# Reading a nanobody interface on a cotton pectinesterase inhibitor domain

The starting design was a 122-residue nanobody (VHH), modelled with all three CDR loops against a mostly helical face of its target, a pectinesterase inhibitor domain-containing protein from Gossypium (cotton). Every structure and outcome here was computed, and none has been tested at the bench.

Target sequence: MASPIYNFHFPLALLAMAATAFIHPALSDGSTQQLIDKICRSVEEYAFCSNTFNQNIKGSSANITALTQITVEQALNNATNTHSFIVGLLCNTTDPAEKNALTTCENAYRLVTSNFNEATMHFFEGDYGSMLDSERRSPRAQESCITIFSTPPTPPNPVADRNRQMRILIAMAVVTGMELTSKLS

Starting nanobody: EVQLVESGGGLVQPGGSLRLSCAASGFDFRLYHMAWYRQAPGKGRELVAGIAYDGDIDYADSVKGRFTISRDNAKNTLYLQMNSLRPEDTAVYYCAAWYIGRVRWTTDADYWGQGTLVTVSS

In silico complex, binder last:
Amino acid sequence: MASPIYNFHFPLALLAMAATAFIHPALSDGSTQQLIDKICRSVEEYAFCSNTFNQNIKGSSANITALTQITVEQALNNATNTHSFIVGLLCNTTDPAEKNALTTCENAYRLVTSNFNEATMHFFEGDYGSMLDSERRSPRAQESCITIFSTPPTPPNPVADRNRQMRILIAMAVVTGMELTSKLS
Amino acid sequence: EVQLVESGGGLVQPGGSLRLSCAASGFDFRLYHMAWYRQAPGKGRELVAGIAYDGDIDYADSVKGRFTISRDNAKNTLYLQMNSLRPEDTAVYYCAAWYIGRVRWTTDADYWGQGTLVTVSS
Repeated sequence: MASPIYNFHFPLALLAMAATAFIHPALSDGSTQQLIDKICRSVEEYAFCSNTFNQNIKGSSANITALTQITVEQALNNATNTHSFIVGLLCNTTDPAEKNALTTCENAYRLVTSNFNEATMHFFEGDYGSMLDSERRSPRAQESCITIFSTPPTPPNPVADRNRQMRILIAMAVVTGMELTSKLS
Repeated sequence: EVQLVESGGGLVQPGGSLRLSCAASGFDFRLYHMAWYRQAPGKGRELVAGIAYDGDIDYADSVKGRFTISRDNAKNTLYLQMNSLRPEDTAVYYCAAWYIGRVRWTTDADYWGQGTLVTVSS
């Protein structure tokens, strides 16, 4: 009875408001949705968080371990893609202020990518404490890329949206990792 | 409703000690950088000590070695142990919080407490 509605990336919050009425593939079961709700109330954009989980859940349910896997994979993918995007921009950038900002961001995203590679490795090893340690280094690793665009001479910011999404994904991974590790303690 | 409620301020003699507490509610304390700021009469607010969501700590040079910041995530509480107090420490002390996605220790924190007065009498 459900159908995927691919053109609703931004209005998925609208679908969530109407979701009990309709067409979309069924959301995961109620206990999974309660867990998603608990996590996503903690991050700065609930809809982005909820959509990220629901679009990546396989089957009708997900426990905290499955949600954790989604967060590390999505954060790693986003960081990797953003790092590649920045490298591509640097190839054609000659303005010194823009080049300095993009070089700062390239280094920041290299560190974030490295942290989520480590977190992914630790997740599959079942070492969730070390996974969380690697994830928790990432807000600081990203910080310089956020601040460089607010620092004079304030060059144009081609990664504003990517930085926003990365920030949310990092928070999702940290929150979900803390839930996983507290459950196992 | 978010609340940061400071307590533990008061009058103390030079060389004395006080312990400040900041009880937090209405947000996920584990996801916030926490700090103590102070404001002396006629001065701007200044960072005293900060403790990041992951336990990384920063102290102002003027308090290093005398003050100890800590947090208890289970109790949603931030602490400041103040030892060897000096008249220069007289100020209103504020608790502040920044979401982990923010640059920490900026003066535009997400939340501020009401403050608690510390007076070190000379």

Residues are numbered sequentially along each chain, with no antibody numbering scheme. In CDR1, D28 hydrogen-bonded to target S42, L31 lay against target S42 and V175, and R30 rested on target M178 while forming a salt bridge with target E179. In CDR2, Y53 met target R136 and P139, and D56 paired with target R140.

CDR3 set Y99 against target E44, I100 against target A171, and V103 against target E143 and T147. Its R104 sat near another positive charge, target R140.

Each step below altered the nanobody and was compared with the reference, meaning the best design up to that point.

## 1. D28N

D28N was predicted to be deleterious. The aspartate had touched target S42 and hydrogen-bonded to it, whereas the asparagine variant could not be placed on the target with confidence. Asparagine keeps roughly the same shape and can still hydrogen-bond, so the negative charge may have been what mattered.

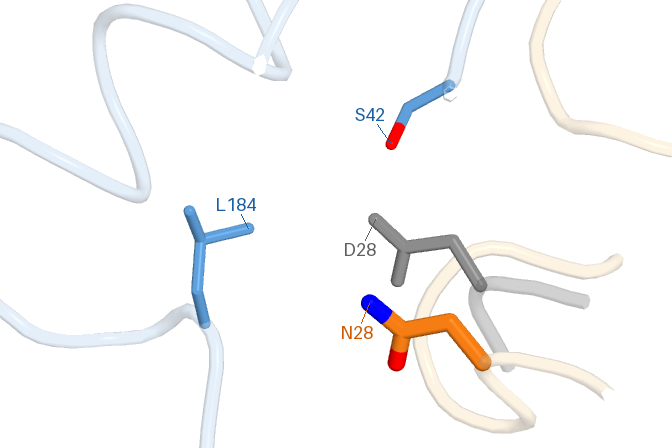
D28N near target S42 and L184, with the old side chain in gray, the new one in orange and target residues in blue. Throughout, dashed lines are the polar contacts of just the one model drawn; some don't hold up in repeat predictions, and the text doesn't count them.

## 2. Y53D/D54W

Computed binding went down with Y53D/D54W. Binder Y53 had covered target R136 and P139 and made backbone-mediated hydrogen bonds with R136, which binder D54 only grazed. No reliable complex emerged for the variant. Either the loss of a ring at 53 or the exchange of a small acid for a bulky aromatic at 54 could have been responsible.

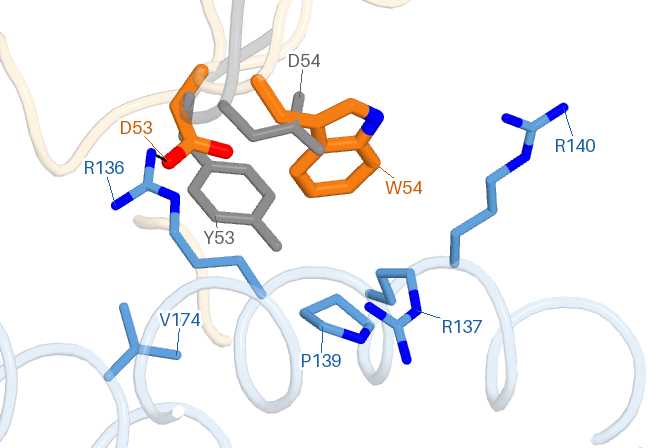
Y53D/D54W with target R136, R137, P139, R140 and V174.

## 3. L31R/V103K

L31R/V103K gave a large predicted loss. The leucine had sat against target S42 and V175, and the valine against target E143 and T147. With both replaced, the binding mode became uncertain. Long, charged side chains are costly to bury where compact nonpolar ones fit, although the effects of these two could not be separated.

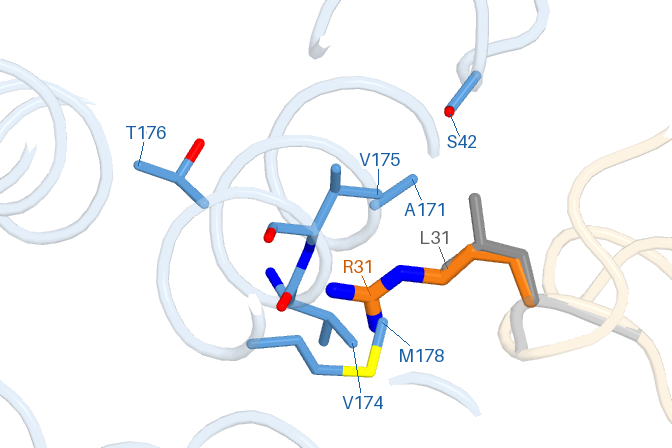
L31R overlaid on the reference pose, near target S42, V174, V175 and M178.

## 4. R30F

R30F was predicted to be strongly deleterious. Arginine had both leaned on target M178 and paired with target E179, and the variant had no dependable placement. Phenylalanine can pack well with methionine but offers a carboxylate no charged partner, which suggested that nonpolar contact alone was not enough here.

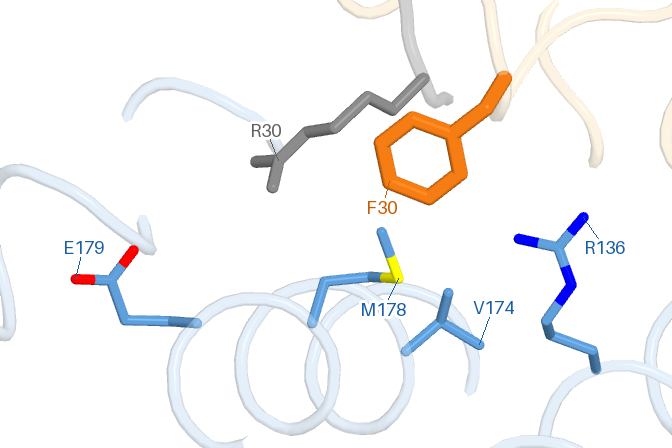
R30F with target R136, V174, M178 and E179.

## 5. R30K

With R30K, computed binding fell sharply. Lysine kept the positive charge, yet no trustworthy pose showed it taking over the contacts with target M178 and E179. Taken with step 4, this pointed to something particular to arginine, perhaps its longer reach or its flat guanidinium group, which can engage both oxygens of a carboxylate.

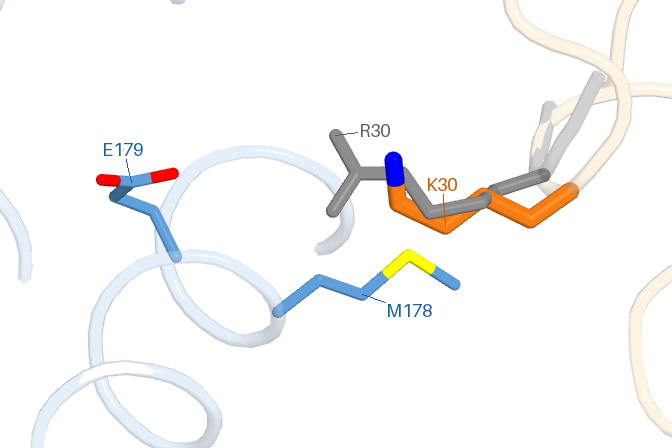
R30K beside target M178 and E179.

## 6. Y53D/R104N

Y53D/R104N produced a large predicted loss. It removed the ring that lay on target R136 and P139, along with the positive charge near target R140, and left the complex poorly defined. Any relief of repulsion was evidently insufficient. Both variants carrying Y53D had fared badly, casting suspicion on that aspartate, though it was never tested alone.

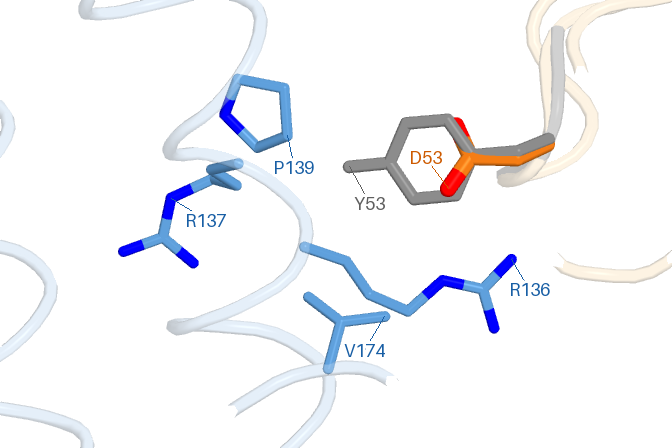
Y53D overlaid on the reference pose, with target R136, R137, P139 and V174.

## 7. R104W

R104W was predicted to be deleterious. Tryptophan eliminated the like-charge pairing with target R140, but the nanobody no longer settled convincingly on the target. The large ring may have fitted poorly, or arginine may have offered something useful near target E143. An apparent charge conflict was, by itself, a poor guide to improvement.

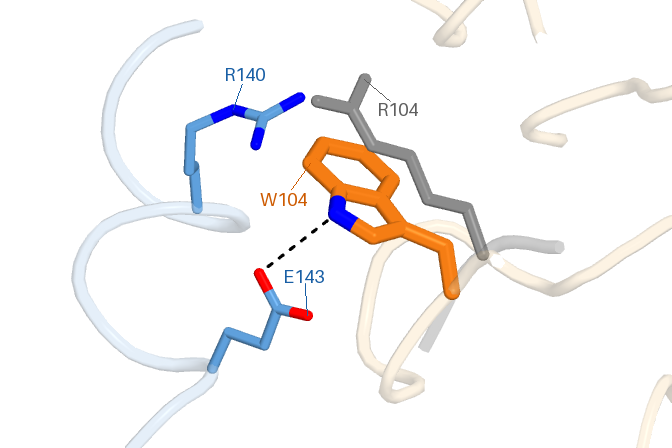
R104W with target R140 and E143.

## 8. Y99H

Y99H was predicted to be neutral. Tyrosine had rested on target E44 and hydrogen-bonded to its backbone, and histidine did the same with target S42 instead. Elsewhere, binder R104 gained a salt bridge to target E143, while binder D28 lost its packing against target S42. The exchanges seemed to balance, and the starting design remained the reference.

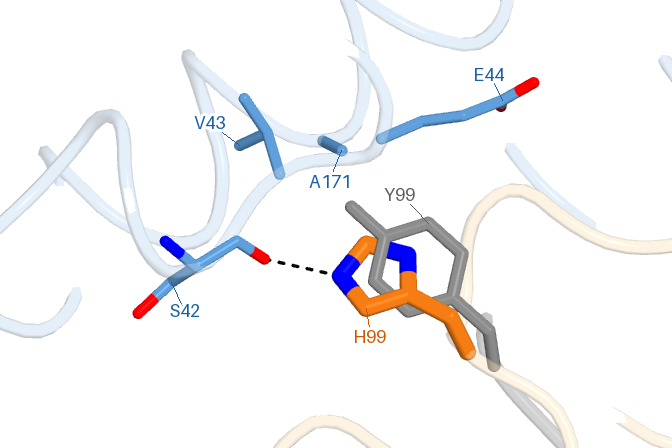
Y99H with target S42, V43, E44 and A171.

## 9. D54K

Computed binding dropped steeply with D54K. The aspartate had only brushed target R136, and the variant's position was unresolved, so direct contacts did not explain the size of the effect. Electrostatics might: reversing the charge put a cation near target R136 and R137, where an anion would have been attracted.

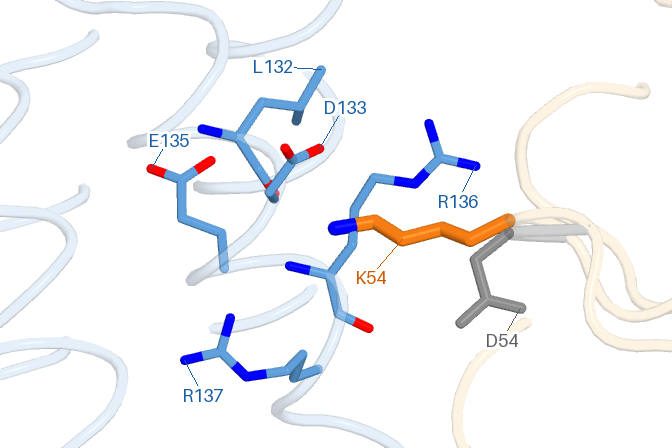
D54K overlaid on the reference pose, near target D133, E135, R136 and R137.

## 10. D28W

D28W brought a large predicted loss. The small acid that had hydrogen-bonded to target S42 gave way to the bulkiest side chain, and no credible pose resulted. Both replacements at 28 removed the charge, and tryptophan's size may explain why it cost more than asparagine.

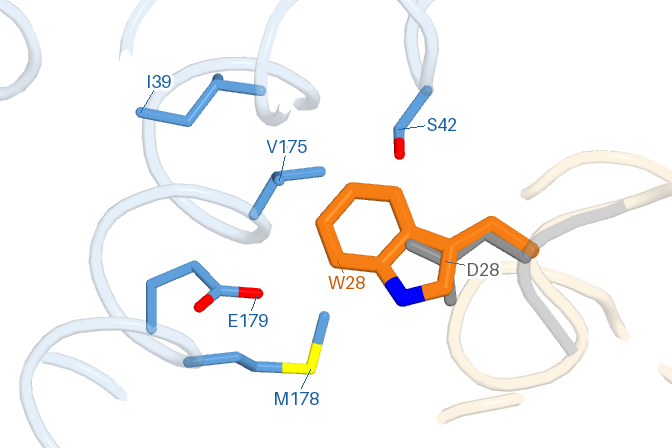
D28W overlaid on the reference pose, near target I39, S42, V175 and E179.

## 11. L31F/Y53F

L31F/Y53F was predicted to be beneficial. Binder F31 kept leucine's contacts with target S42 and V175 and also reached target M178. Binder F53 lost the hydrogen bonds to target R136 but stayed against that residue and target P139, and added target V174.

Binder I100 also picked up target V174 and binder R104 formed a salt bridge with target E143, while binder D28 no longer lay against target S42. Fuller coverage of the target's nonpolar V174, V175 and M178 plausibly drove the gain, though neither substitution could be credited alone. Both were carried forward in the new reference.

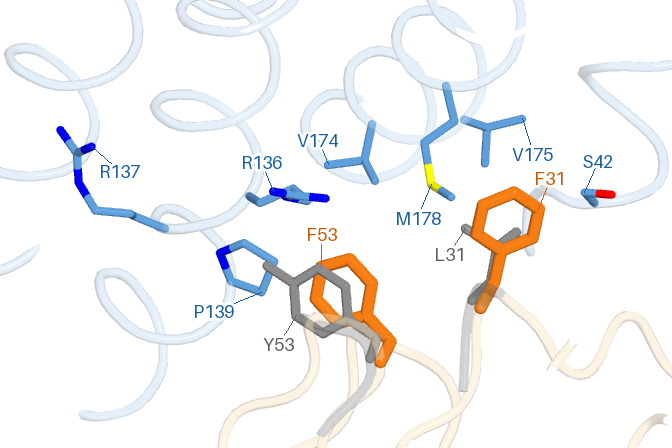
L31F/Y53F with target S42, R136, P139, V174, V175 and M178.

## 12. I100F/R104H

I100F/R104H sent computed binding far down. Binder I100 had nestled against target A171 and V174, while binder R104 had touched target R140 and paired with target E143. The variant could not be positioned reliably. A rigid ring may have crowded the isoleucine's site, and the shorter, mostly uncharged histidine may have contributed too.

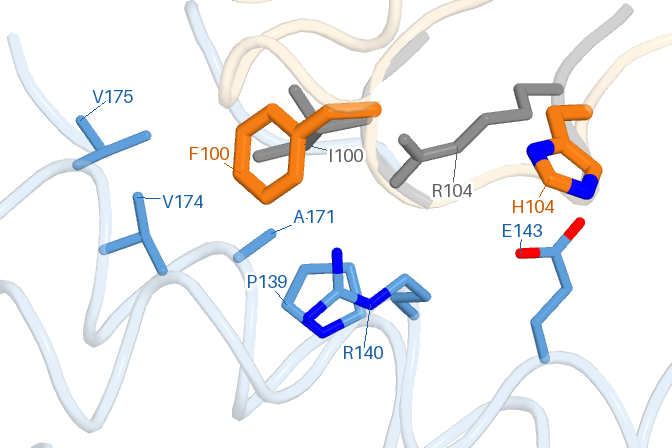
I100F/R104H with target R140, E143, A171 and V174.

## 13. G101D/R102F

G101D/R102F was predicted to be strongly deleterious. Binder G101 had made only glancing contact with target I146 and R167, as had binder R102 with target E143. Those contacts explained little, and the variant's geometry was uncertain. CDR3 may have needed glycine's small size or backbone freedom, or the shift toward negative charge may have been unwelcome near target E143.

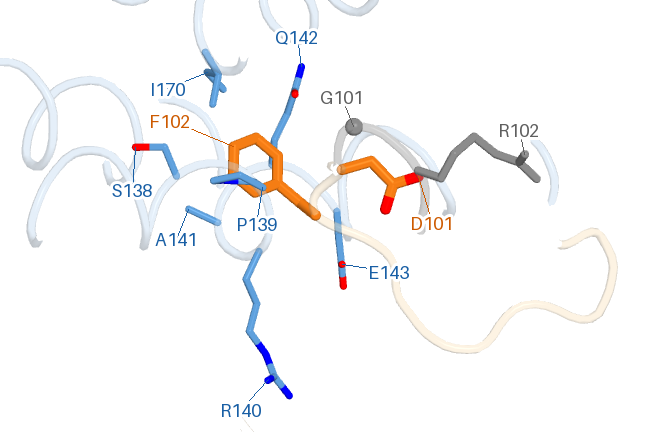
G101D/R102F overlaid on the reference pose, near target P139, R140, Q142, E143 and I170.

## 14. F31Y

F31Y gave a predicted gain. Tyrosine lay against target S42, V175 and M178 just as phenylalanine had, so no new contact accounted for the difference. One possibility was that its hydroxyl suited the polar rim of the patch, near target E179, while the ring preserved the packing. The Y31 variant became the reference.

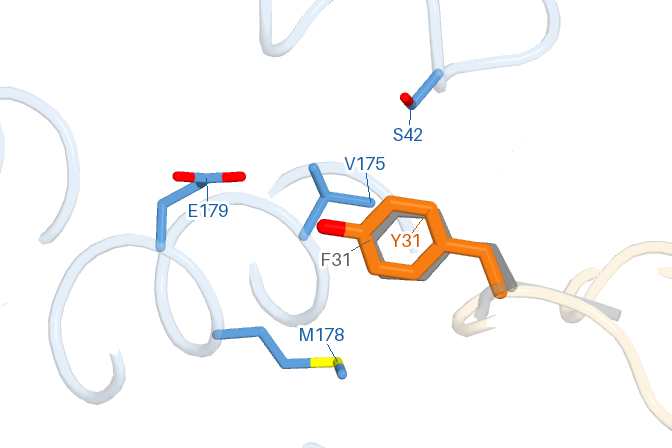
F31Y with target S42, V175, M178 and E179.

## 15. R30W/Y31V

A large predicted loss followed R30W/Y31V. Tryptophan could not reproduce arginine's salt bridge to target E179, and valine was probably too short to span target S42, V175 and M178 as tyrosine had. There was no firm pose to confirm either idea. Given steps 4 and 5, losing binder R30 might have been enough.

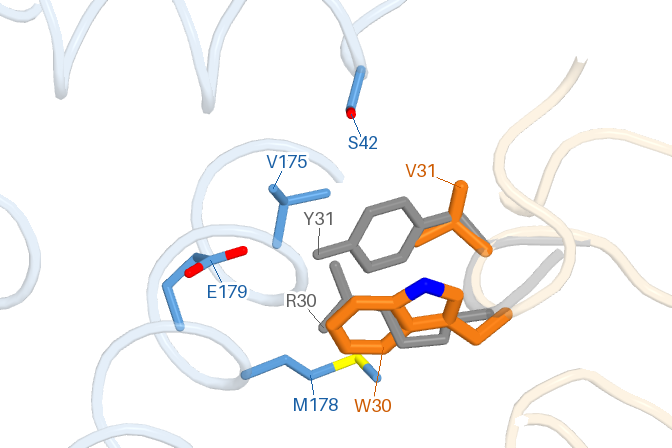
R30W/Y31V overlaid on the reference pose, with target S42, V175, M178 and E179.

## 16. Y31W/R104S

Computed binding fell a long way with Y31W/R104S. The pair enlarged the ring facing target S42, V175 and M178 and removed the arginine that contacted target R140 and E143, leaving the nanobody's placement in doubt. Tryptophan may have been too big for its site, but its effect could not be disentangled from that of serine.

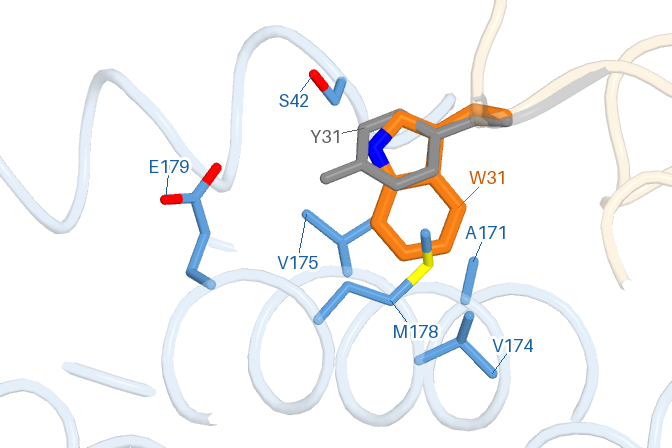
Y31W overlaid on the reference pose, near target S42, V175, M178 and E179.

## 17. Y32H

Y32H was predicted to be strongly beneficial. Neither tyrosine nor histidine at 32 kept a consistent contact with the target, but their surroundings changed. Binder Y31 gained a hydrogen bond to target E179. Like charges also drew closer, with binder D28 near target E179 and binder R30 near target K38. Packing was lost between binder R30 and target M178, binder F53 and target P139, and binder D54 and target R136.

This mixture did not readily explain so large a gain. The smaller ring may have acted indirectly, letting CDR1 sit in a way that presented Y31 better. H32 was kept in the new reference.

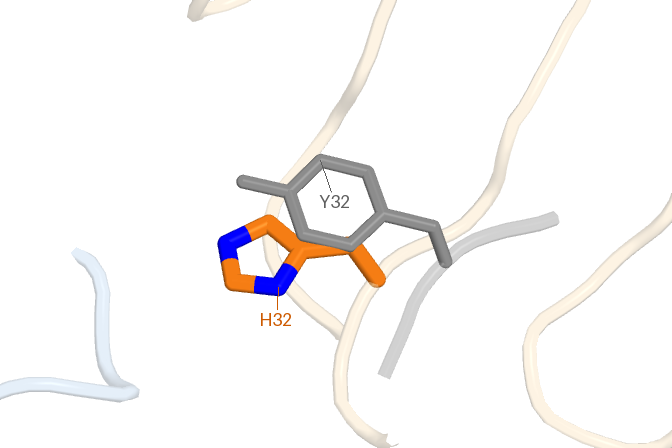
Y32H, with no target residue close enough to be drawn.

## 18. Y31F/R104P

Y31F/R104P left computed binding about the same. Binder F31 retained target S42, V175 and M178 but lost tyrosine's contact and hydrogen bond with target E179. Binder P104 only skimmed target E143, giving up the salt bridge while ending the repulsion with target R140. Binder R30 also no longer sat close to target K38.

Lost attractions and relieved repulsions may have cancelled. In this background, at least, neither the hydroxyl at 31 nor the arginine at 104 was indispensable. The reference was unchanged.

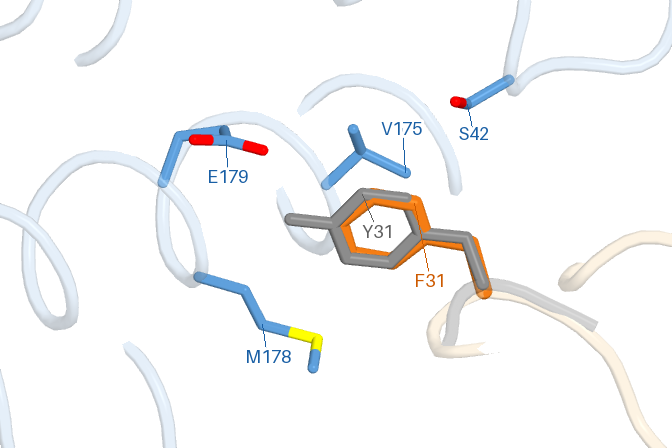
Y31F with target S42, V175, M178 and E179.

## What the predictions favor on this target

The best design overall came from step 17. It differed from the start by L31Y/Y32H/Y53F, with far better computed binding and a confidently modelled interface.

Final nanobody: EVQLVESGGGLVQPGGSLRLSCAASGFDFRYHHMAWYRQAPGKGRELVAGIAFDGDIDYADSVKGRFTISRDNAKNTLYLQMNSLRPEDTAVYYCAAWYIGRVRWTTDADYWGQGTLVTVSS

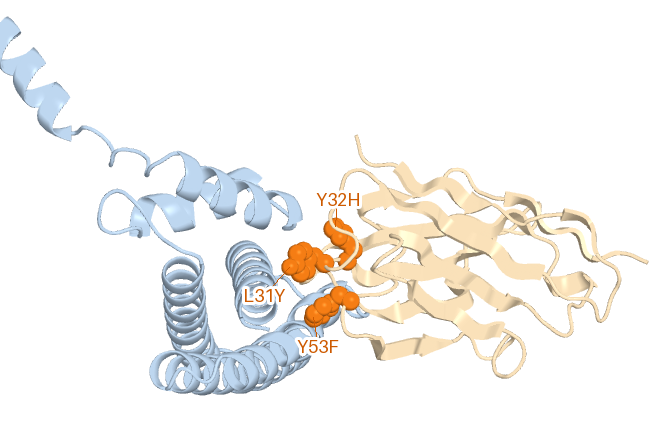
The whole final complex, with the target in pale blue, the nanobody in pale orange and the L31Y/Y32H/Y53F side chains as orange spheres.

The predictions favor covering the target's nonpolar patch of A171, V174, V175 and M178 with medium-sized rings and aliphatic side chains. In the best design, binder Y31, F53 and I100 shared that job. On either side, binder V103 met target E143, I146 and T147, and binder Y99 lay along target S42 to E44. Histidine was tolerated at 99 in the starting design.

At the polar rim, the predictions favor arginine specifically at binder position 30 and tyrosine at 31, both engaging target E179. They also favor keeping the aspartates at binder positions 28 and 54, and histidine over tyrosine at 32, so residues with little or no direct contact deserve attention. Binder position 104 was less clear: arginine paired with target E143 and tryptophan was a predicted loss, yet proline was tolerated alongside Y31F.

The clearest things to avoid in the binder are replacing R30, even with lysine, putting a positive charge at 54, and exchanging D28 for a neutral or bulky residue. Paired substitutions give more tentative warnings against charge at 31, 53 or 103, valine or tryptophan at 31, phenylalanine at 100, and changing G101 and R102 together.